The starting design was a 125-residue nanobody modelled against a YCII-related domain-containing protein, with all three of its complementarity-determining regions (CDRs) and part of its framework lying on the target's strands and loops.

Target sequence: MSTSAPQTPTKLIVLAAFVRDEEGELRPAFEPQECQSEIQAKHRAMLMASGGAYAGVLSWWREADLINGEFGEPVEIYRWGEVPEME

Starting design: QLQLQESGPGLVKPSETLSLTCTVSGGSSSYLLYLYGWIRQPPGKGLEWIGHIYSYGSTKYNPSLENRVTISVDTSKNQFSLKLSSVTAADTAVYYCARWDLDLTGPGPTMTIYRGQGTLVTVSS

Residues are numbered sequentially along each chain, not by an antibody scheme. CDR3 covered a hydrophobic target surface that included Leu12, Val14, Trp60, Leu66 and Phe71. CDR1 rested on target Pro28 and Pro32, CDR2 made polar contacts around target Glu34, and framework residues Ile39, Leu47 and Trp49 gathered around target Ile67. All structures and binding outcomes here were computed, not measured. Each change was made to the current lead, initially the starting design.

According to the structural model, changing leucine 104 to serine in CDR3 decreased binding. The leucine had packed against target Val14, Pro32 and Trp60, whereas serine held no steady contact, and CDR1 also slipped off both target prolines. A small polar side chain probably left this nonpolar patch poorly covered.

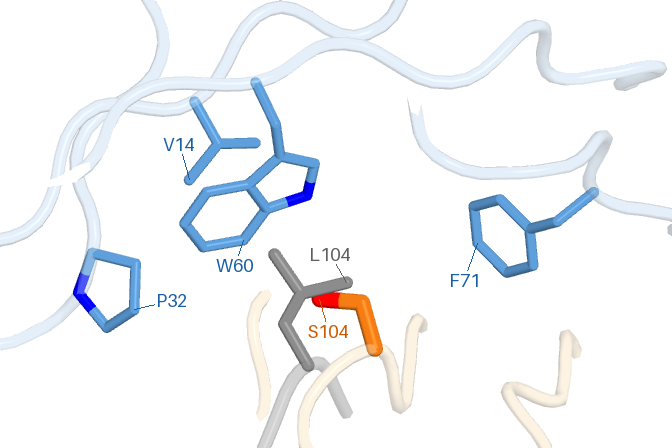
Leucine 104 (gray) to serine (orange), with target Val14, Pro32, Trp60 and Phe71 in blue. Dashes in these pictures mark polar contacts in a single prediction; the discussion ignores those that don't recur across predictions.

The next design changed proline 109 to glutamate, also in CDR3. Relative to the current lead, predicted affinity was lowered. Glutamate kept proline's packing against target Arg62 and Phe71, adding a salt bridge to that arginine and a hydrogen bond to target Trp60. These bonds may not have repaid the cost of partly burying a charge and loosening the loop.

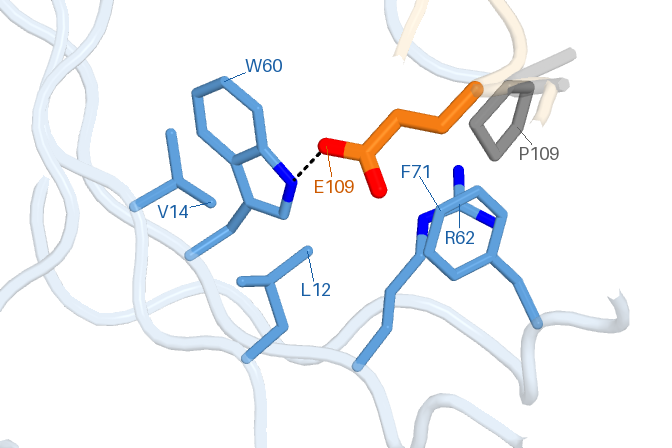
Proline 109 to glutamate, with target Trp60, Arg62 and Phe71.

With the current lead as the baseline, serine 58 to arginine in CDR2 kept predicted affinity about level. Serine had only grazed target Glu34 and Gln36; arginine formed a salt bridge with the first and lay against the second. Binder His52 lost its hydrogen bond to that same glutamate, suggesting an exchange of contacts with little net benefit. Serine was retained.

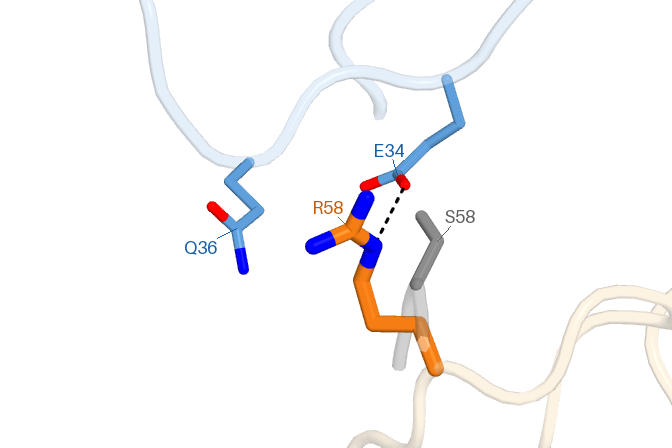
Serine 58 to arginine, with target Glu34 and Gln36.

In the model, leucine 33 to methionine in CDR1 left binding essentially unaffected. Both side chains rested on target Pro32, and methionine also reached target Glu34, while binder Pro107 lost a backbone hydrogen bond to target Glu87. Either medium-sized nonpolar residue seemed adequate, and leucine stayed.

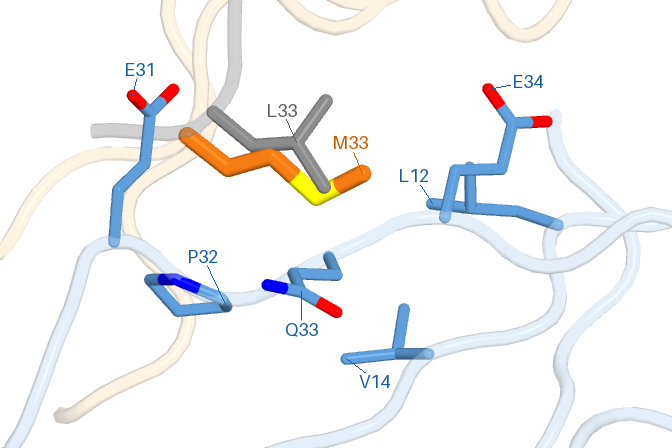
Leucine 33 to methionine, with target Val14, Pro32 and Glu34.

Another design changed methionine 111 to isoleucine in CDR3, and its computed affinity was lower than the lead's. Methionine had spanned target Leu66, Gly69 and Phe71, but isoleucine touched only the latter two. The shorter, branched side chain apparently lacked the necessary reach.

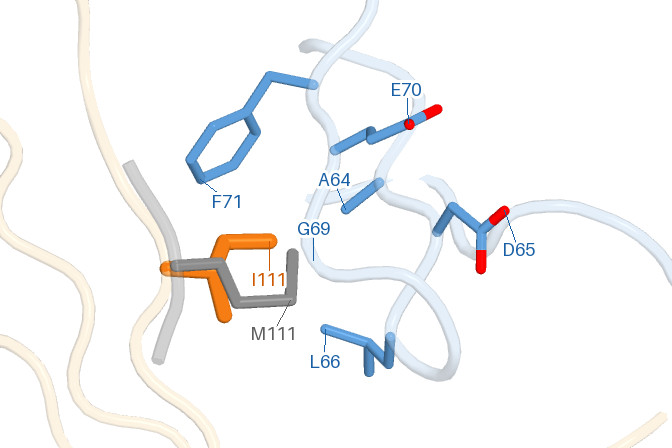
Methionine 111 to isoleucine, with target Leu66, Gly69 and Phe71.

Against the same baseline, lysine 60 to glutamine in CDR2 held predicted affinity roughly steady. Glutamine preserved the hydrogen bond to the backbone of target Lys11 and replaced the salt bridge to target Glu34 with a hydrogen bond. Donating hydrogen bonds may therefore have mattered more than charge. The change was not carried forward.

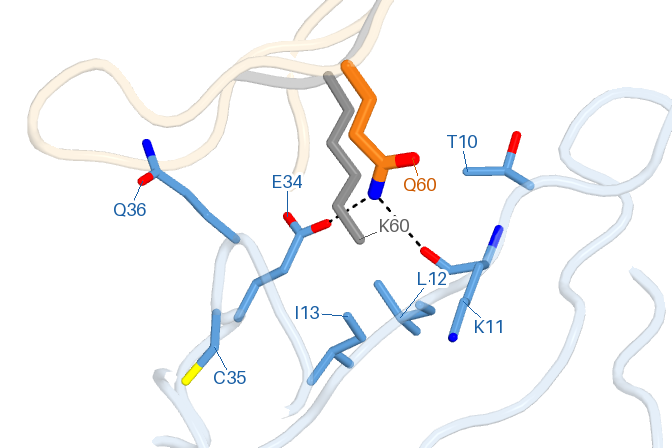
Lysine 60 to glutamine, with target Lys11 and Glu34.

The model indicated that threonine 105 to leucine in CDR3 increased binding. Threonine had made no lasting contact, whereas leucine settled against target Phe18, Pro28, Pro32 and Trp60. Its neighbour, binder Leu104, traded target Pro32 and Trp60 for Leu12 and Phe71. Covering a cluster of aromatic and proline rings with a hydrophobic side chain plausibly supplied the gain. This design became the current lead.

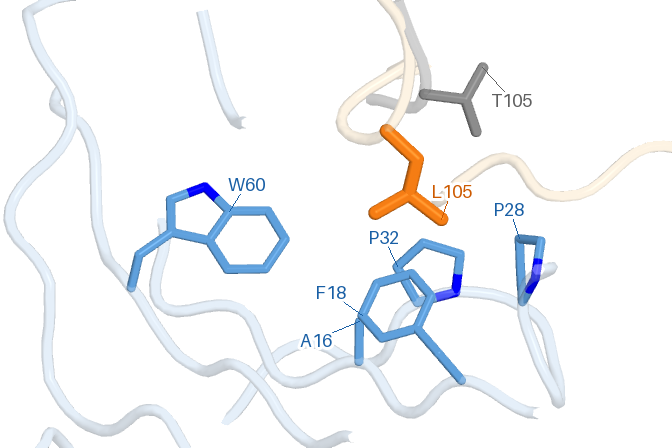
Threonine 105 to leucine, with target Phe18, Pro28, Pro32 and Trp60.

Next came tryptophan 100 to methionine in CDR3. Relative to the new lead, predicted affinity was greatly lowered. Tryptophan had both packed against target Leu66 and hydrogen-bonded to its backbone. Methionine touched target Leu66 and Phe71 but had no side-chain donor for that bond, and the binder shifted on the target. The rigid indole ring may have helped to set its position.

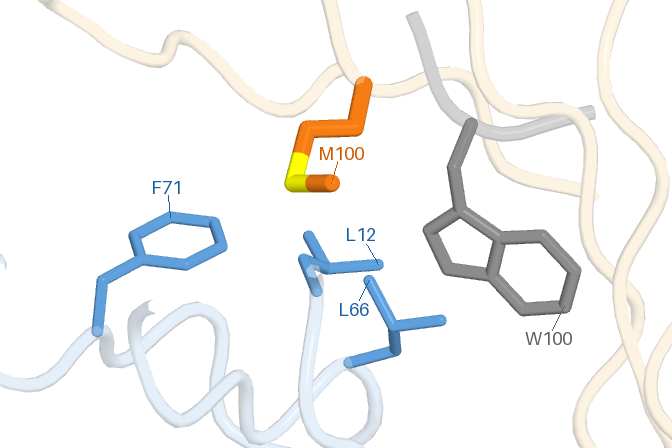
Tryptophan 100 to methionine, with target Leu12, Leu66 and Phe71.

Compared with the current lead, leucine 35 to lysine in CDR1 sharply lowered computed affinity. Leucine's packing against target Leu66 gave way to a salt bridge with target Glu34, and binder His52 also lost touch with target Leu66. An ion pair was probably poor compensation for placing a charge beside this hydrophobic surface.

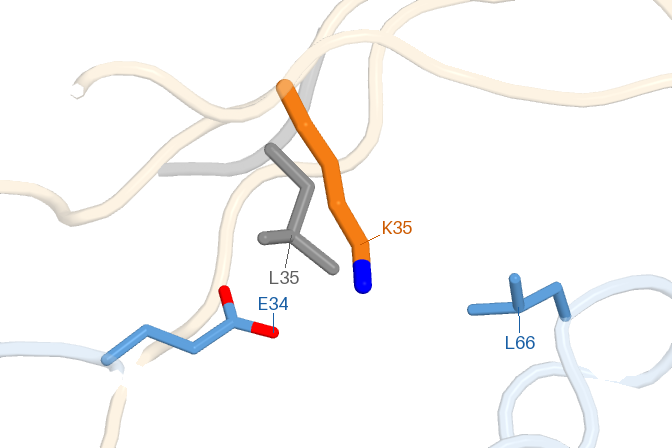
Leucine 35 to lysine, with target Glu34 and Leu66.

According to the model, proline 107 to tyrosine in CDR3 decreased binding. Proline had no steady target contact in this lead, and tyrosine merely brushed target Glu87. Nearby, binder Leu104 lost target Leu12 while regaining Trp60, and binder Leu105 lost target Pro32. Proline may have contributed indirectly, by shaping the loop that presented those leucines.

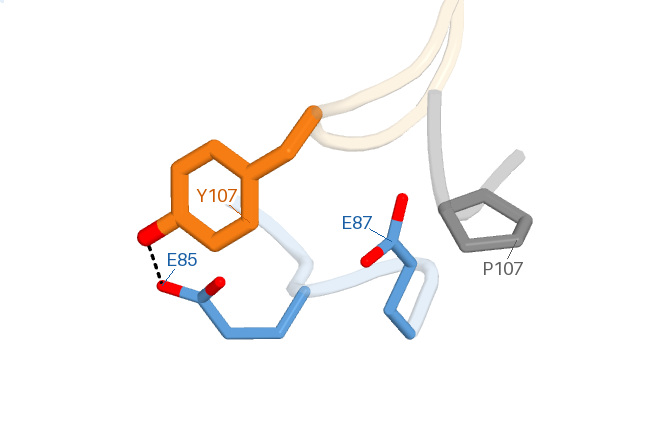
Proline 107 to tyrosine, with target Glu85 and Glu87 and the earlier binder overlaid on the new pose.

The following design changed leucine 32 to tyrosine in CDR1. Its predicted affinity fell below the lead's. Both residues only skimmed target Glu31, and no contact was lost elsewhere, so the contacts did not explain the decline.

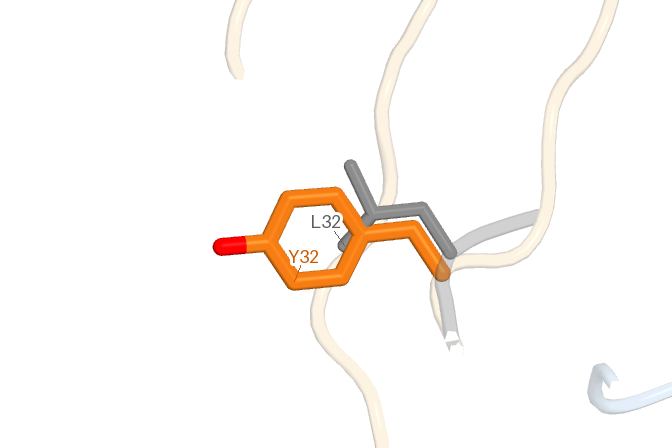
Leucine 32 to tyrosine, with no target residue close enough to be drawn.

With the current lead as the baseline, serine 30 to isoleucine in CDR1 raised predicted affinity. Serine had lacked a stable partner, while isoleucine packed against target Pro28. Binder Leu33 also reached target Val14, and binder Tyr54 gained a hydrogen bond to target Glu31. The larger nonpolar side chain probably extended the hydrophobic interface. This design, carrying Ile30 and Leu105, became the current lead.

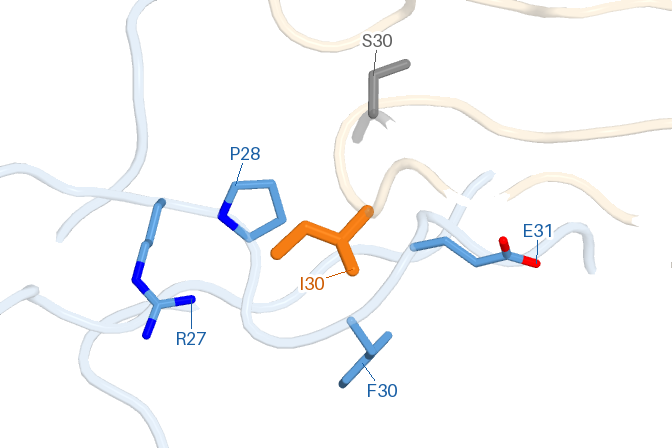
Serine 30 to isoleucine, with target Arg27, Pro28, Phe30 and Glu31 and the earlier binder overlaid on the new pose.

In the model, glycine 106 to threonine in CDR3 greatly decreased binding. Glycine had lightly touched target Glu85 and Met86, and threonine made no steady contact. Packing rearranged elsewhere, with binder Leu33 leaving target Val14 and Glu34. Glycine permits backbone angles that threonine resists, so the loop may have depended on that freedom.

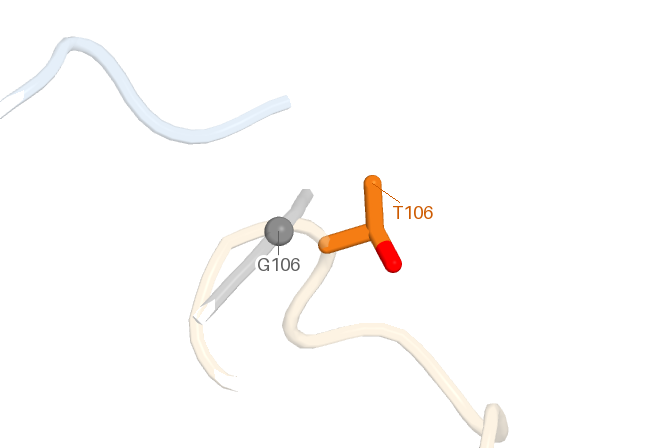
Glycine 106 to threonine, with no target residue near enough to be shown.

A further design changed tyrosine 54 to aspartate in CDR2. Relative to the current lead, predicted affinity was raised. Tyrosine had hydrogen-bonded to target Glu31 and the Pro32 backbone while lying against Gln33 and Glu34. Aspartate bonded instead to the backbone of target Glu34, and binder Tyr34 and Ser55 gained hydrogen bonds to target Glu31. Removing the bulky ring may have let these neighbours settle, outweighing any repulsion between acids. Asp54 joined the current lead.

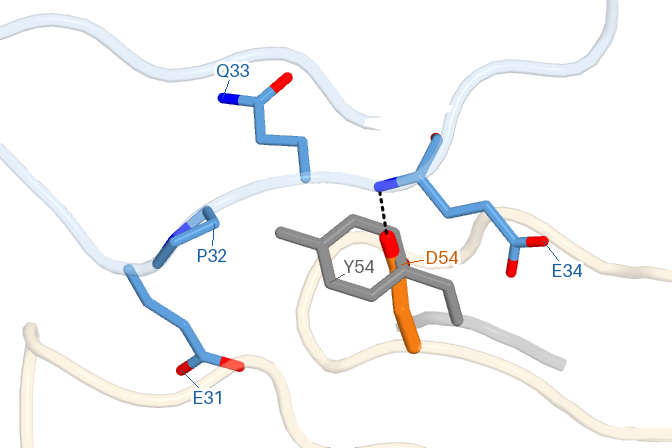
Tyrosine 54 to aspartate, with target Glu31, Pro32, Gln33 and Glu34.

From that baseline, aspartate 54 to lysine steeply lowered predicted affinity. Lysine lost the backbone hydrogen bond and scarcely met target Gln33 and Glu34, while CDR1 lost contacts with target Val14, Pro28 and Glu31. Charge alone would have favored lysine near these glutamates. Together, the three residues tried here suggested that a short side chain able to accept a hydrogen bond mattered more.

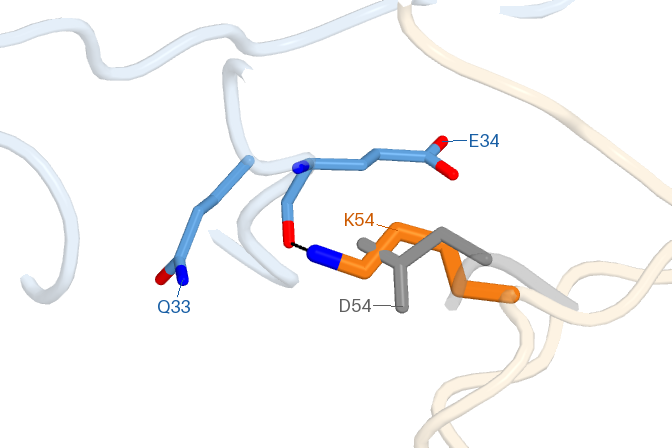
Aspartate 54 to lysine, with target Gln33 and Glu34.

The structural model indicated that tryptophan 100 to valine in CDR3 decreased binding. Valine kept neither the packing nor the backbone hydrogen bond at target Leu66, and found no other steady partner. As with methionine at this position, hydrophobicity alone seemed unable to replace a large ring bearing a hydrogen-bond donor.

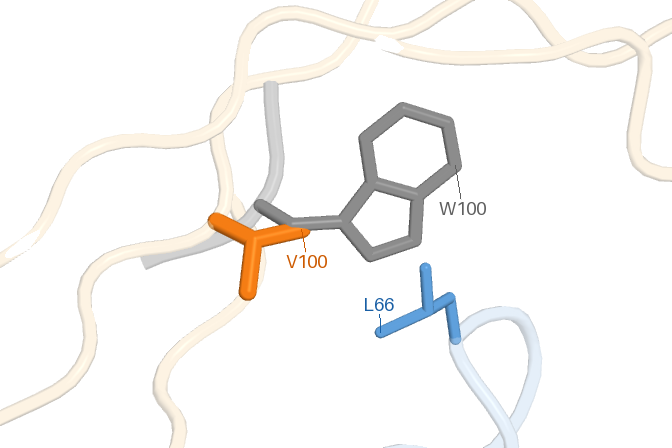
Tryptophan 100 to valine, with target Leu66.

Another CDR3 design changed leucine 105 to isoleucine. Relative to the current lead, predicted affinity was neither clearly raised nor lowered. Isoleucine kept target Phe18 but exchanged Pro28, Pro32 and Trp60 for Pro84. Unlike the smaller, more polar threonine, either isomer apparently offered enough nonpolar bulk. Leucine was retained.

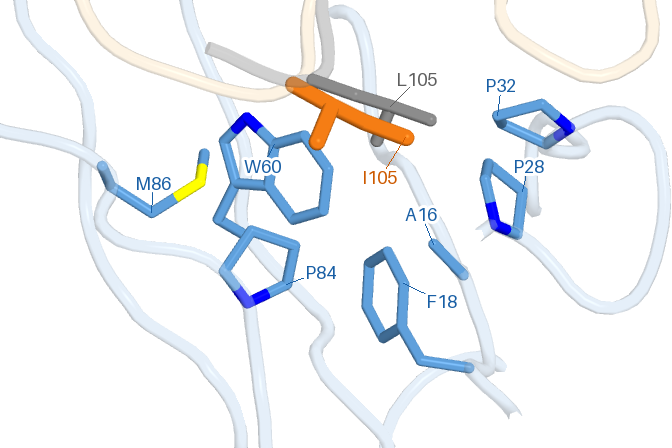
Leucine 105 to isoleucine, with target Phe18, Pro28, Pro32, Trp60 and Pro84.

The best design of the series combined serine 30 to isoleucine, tyrosine 54 to aspartate and threonine 105 to leucine. It was predicted to bind far better than the starting design, and its interface was modelled with confidence.

Best design: QLQLQESGPGLVKPSETLSLTCTVSGGSSIYLLYLYGWIRQPPGKGLEWIGHIDSYGSTKYNPSLENRVTISVDTSKNQFSLKLSSVTAADTAVYYCARWDLDLLGPGPTMTIYRGQGTLVTVSS

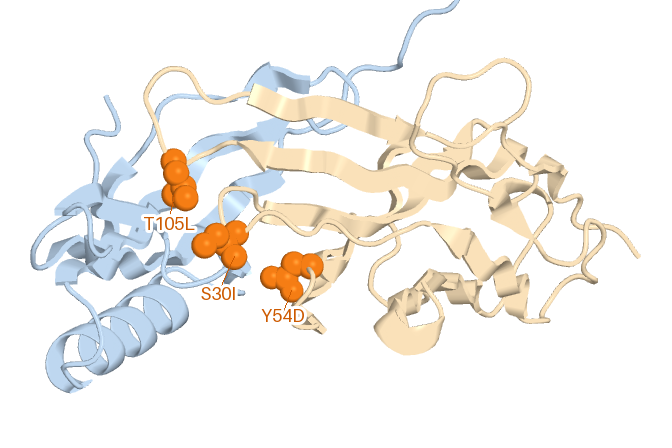
The whole final complex, with the target pale blue, the binder pale orange, and binder Ile30, Asp54 and Leu105 as orange spheres.

The predictions favored a binder that covered this target's hydrophobic surface with CDR3: tryptophan at 100 to pack and hydrogen-bond at target Leu66, leucine at 104 against target Leu12, Val14 and Phe71, leucine or isoleucine at 105 beside target Phe18, and a long methionine at 111. In CDR1 they favored isoleucine at 30 against target Pro28 and leucine at 32 and 35. Around target Glu34, they preferred a short hydrogen-bond acceptor at binder position 54 and accepted either a charged or a neutral donor at 60. Framework packing around target Ile67 was present in both the starting and best designs, though those positions were never varied.

The predictions argued against shrinking the hydrophobic anchors or making them polar, against trading nonpolar side chains for salt bridges, and against choosing a residue by nearby charge alone. They also favored keeping binder Gly106, Pro107 and Pro109, which probably gave CDR3 the shape it needed to lie against the target.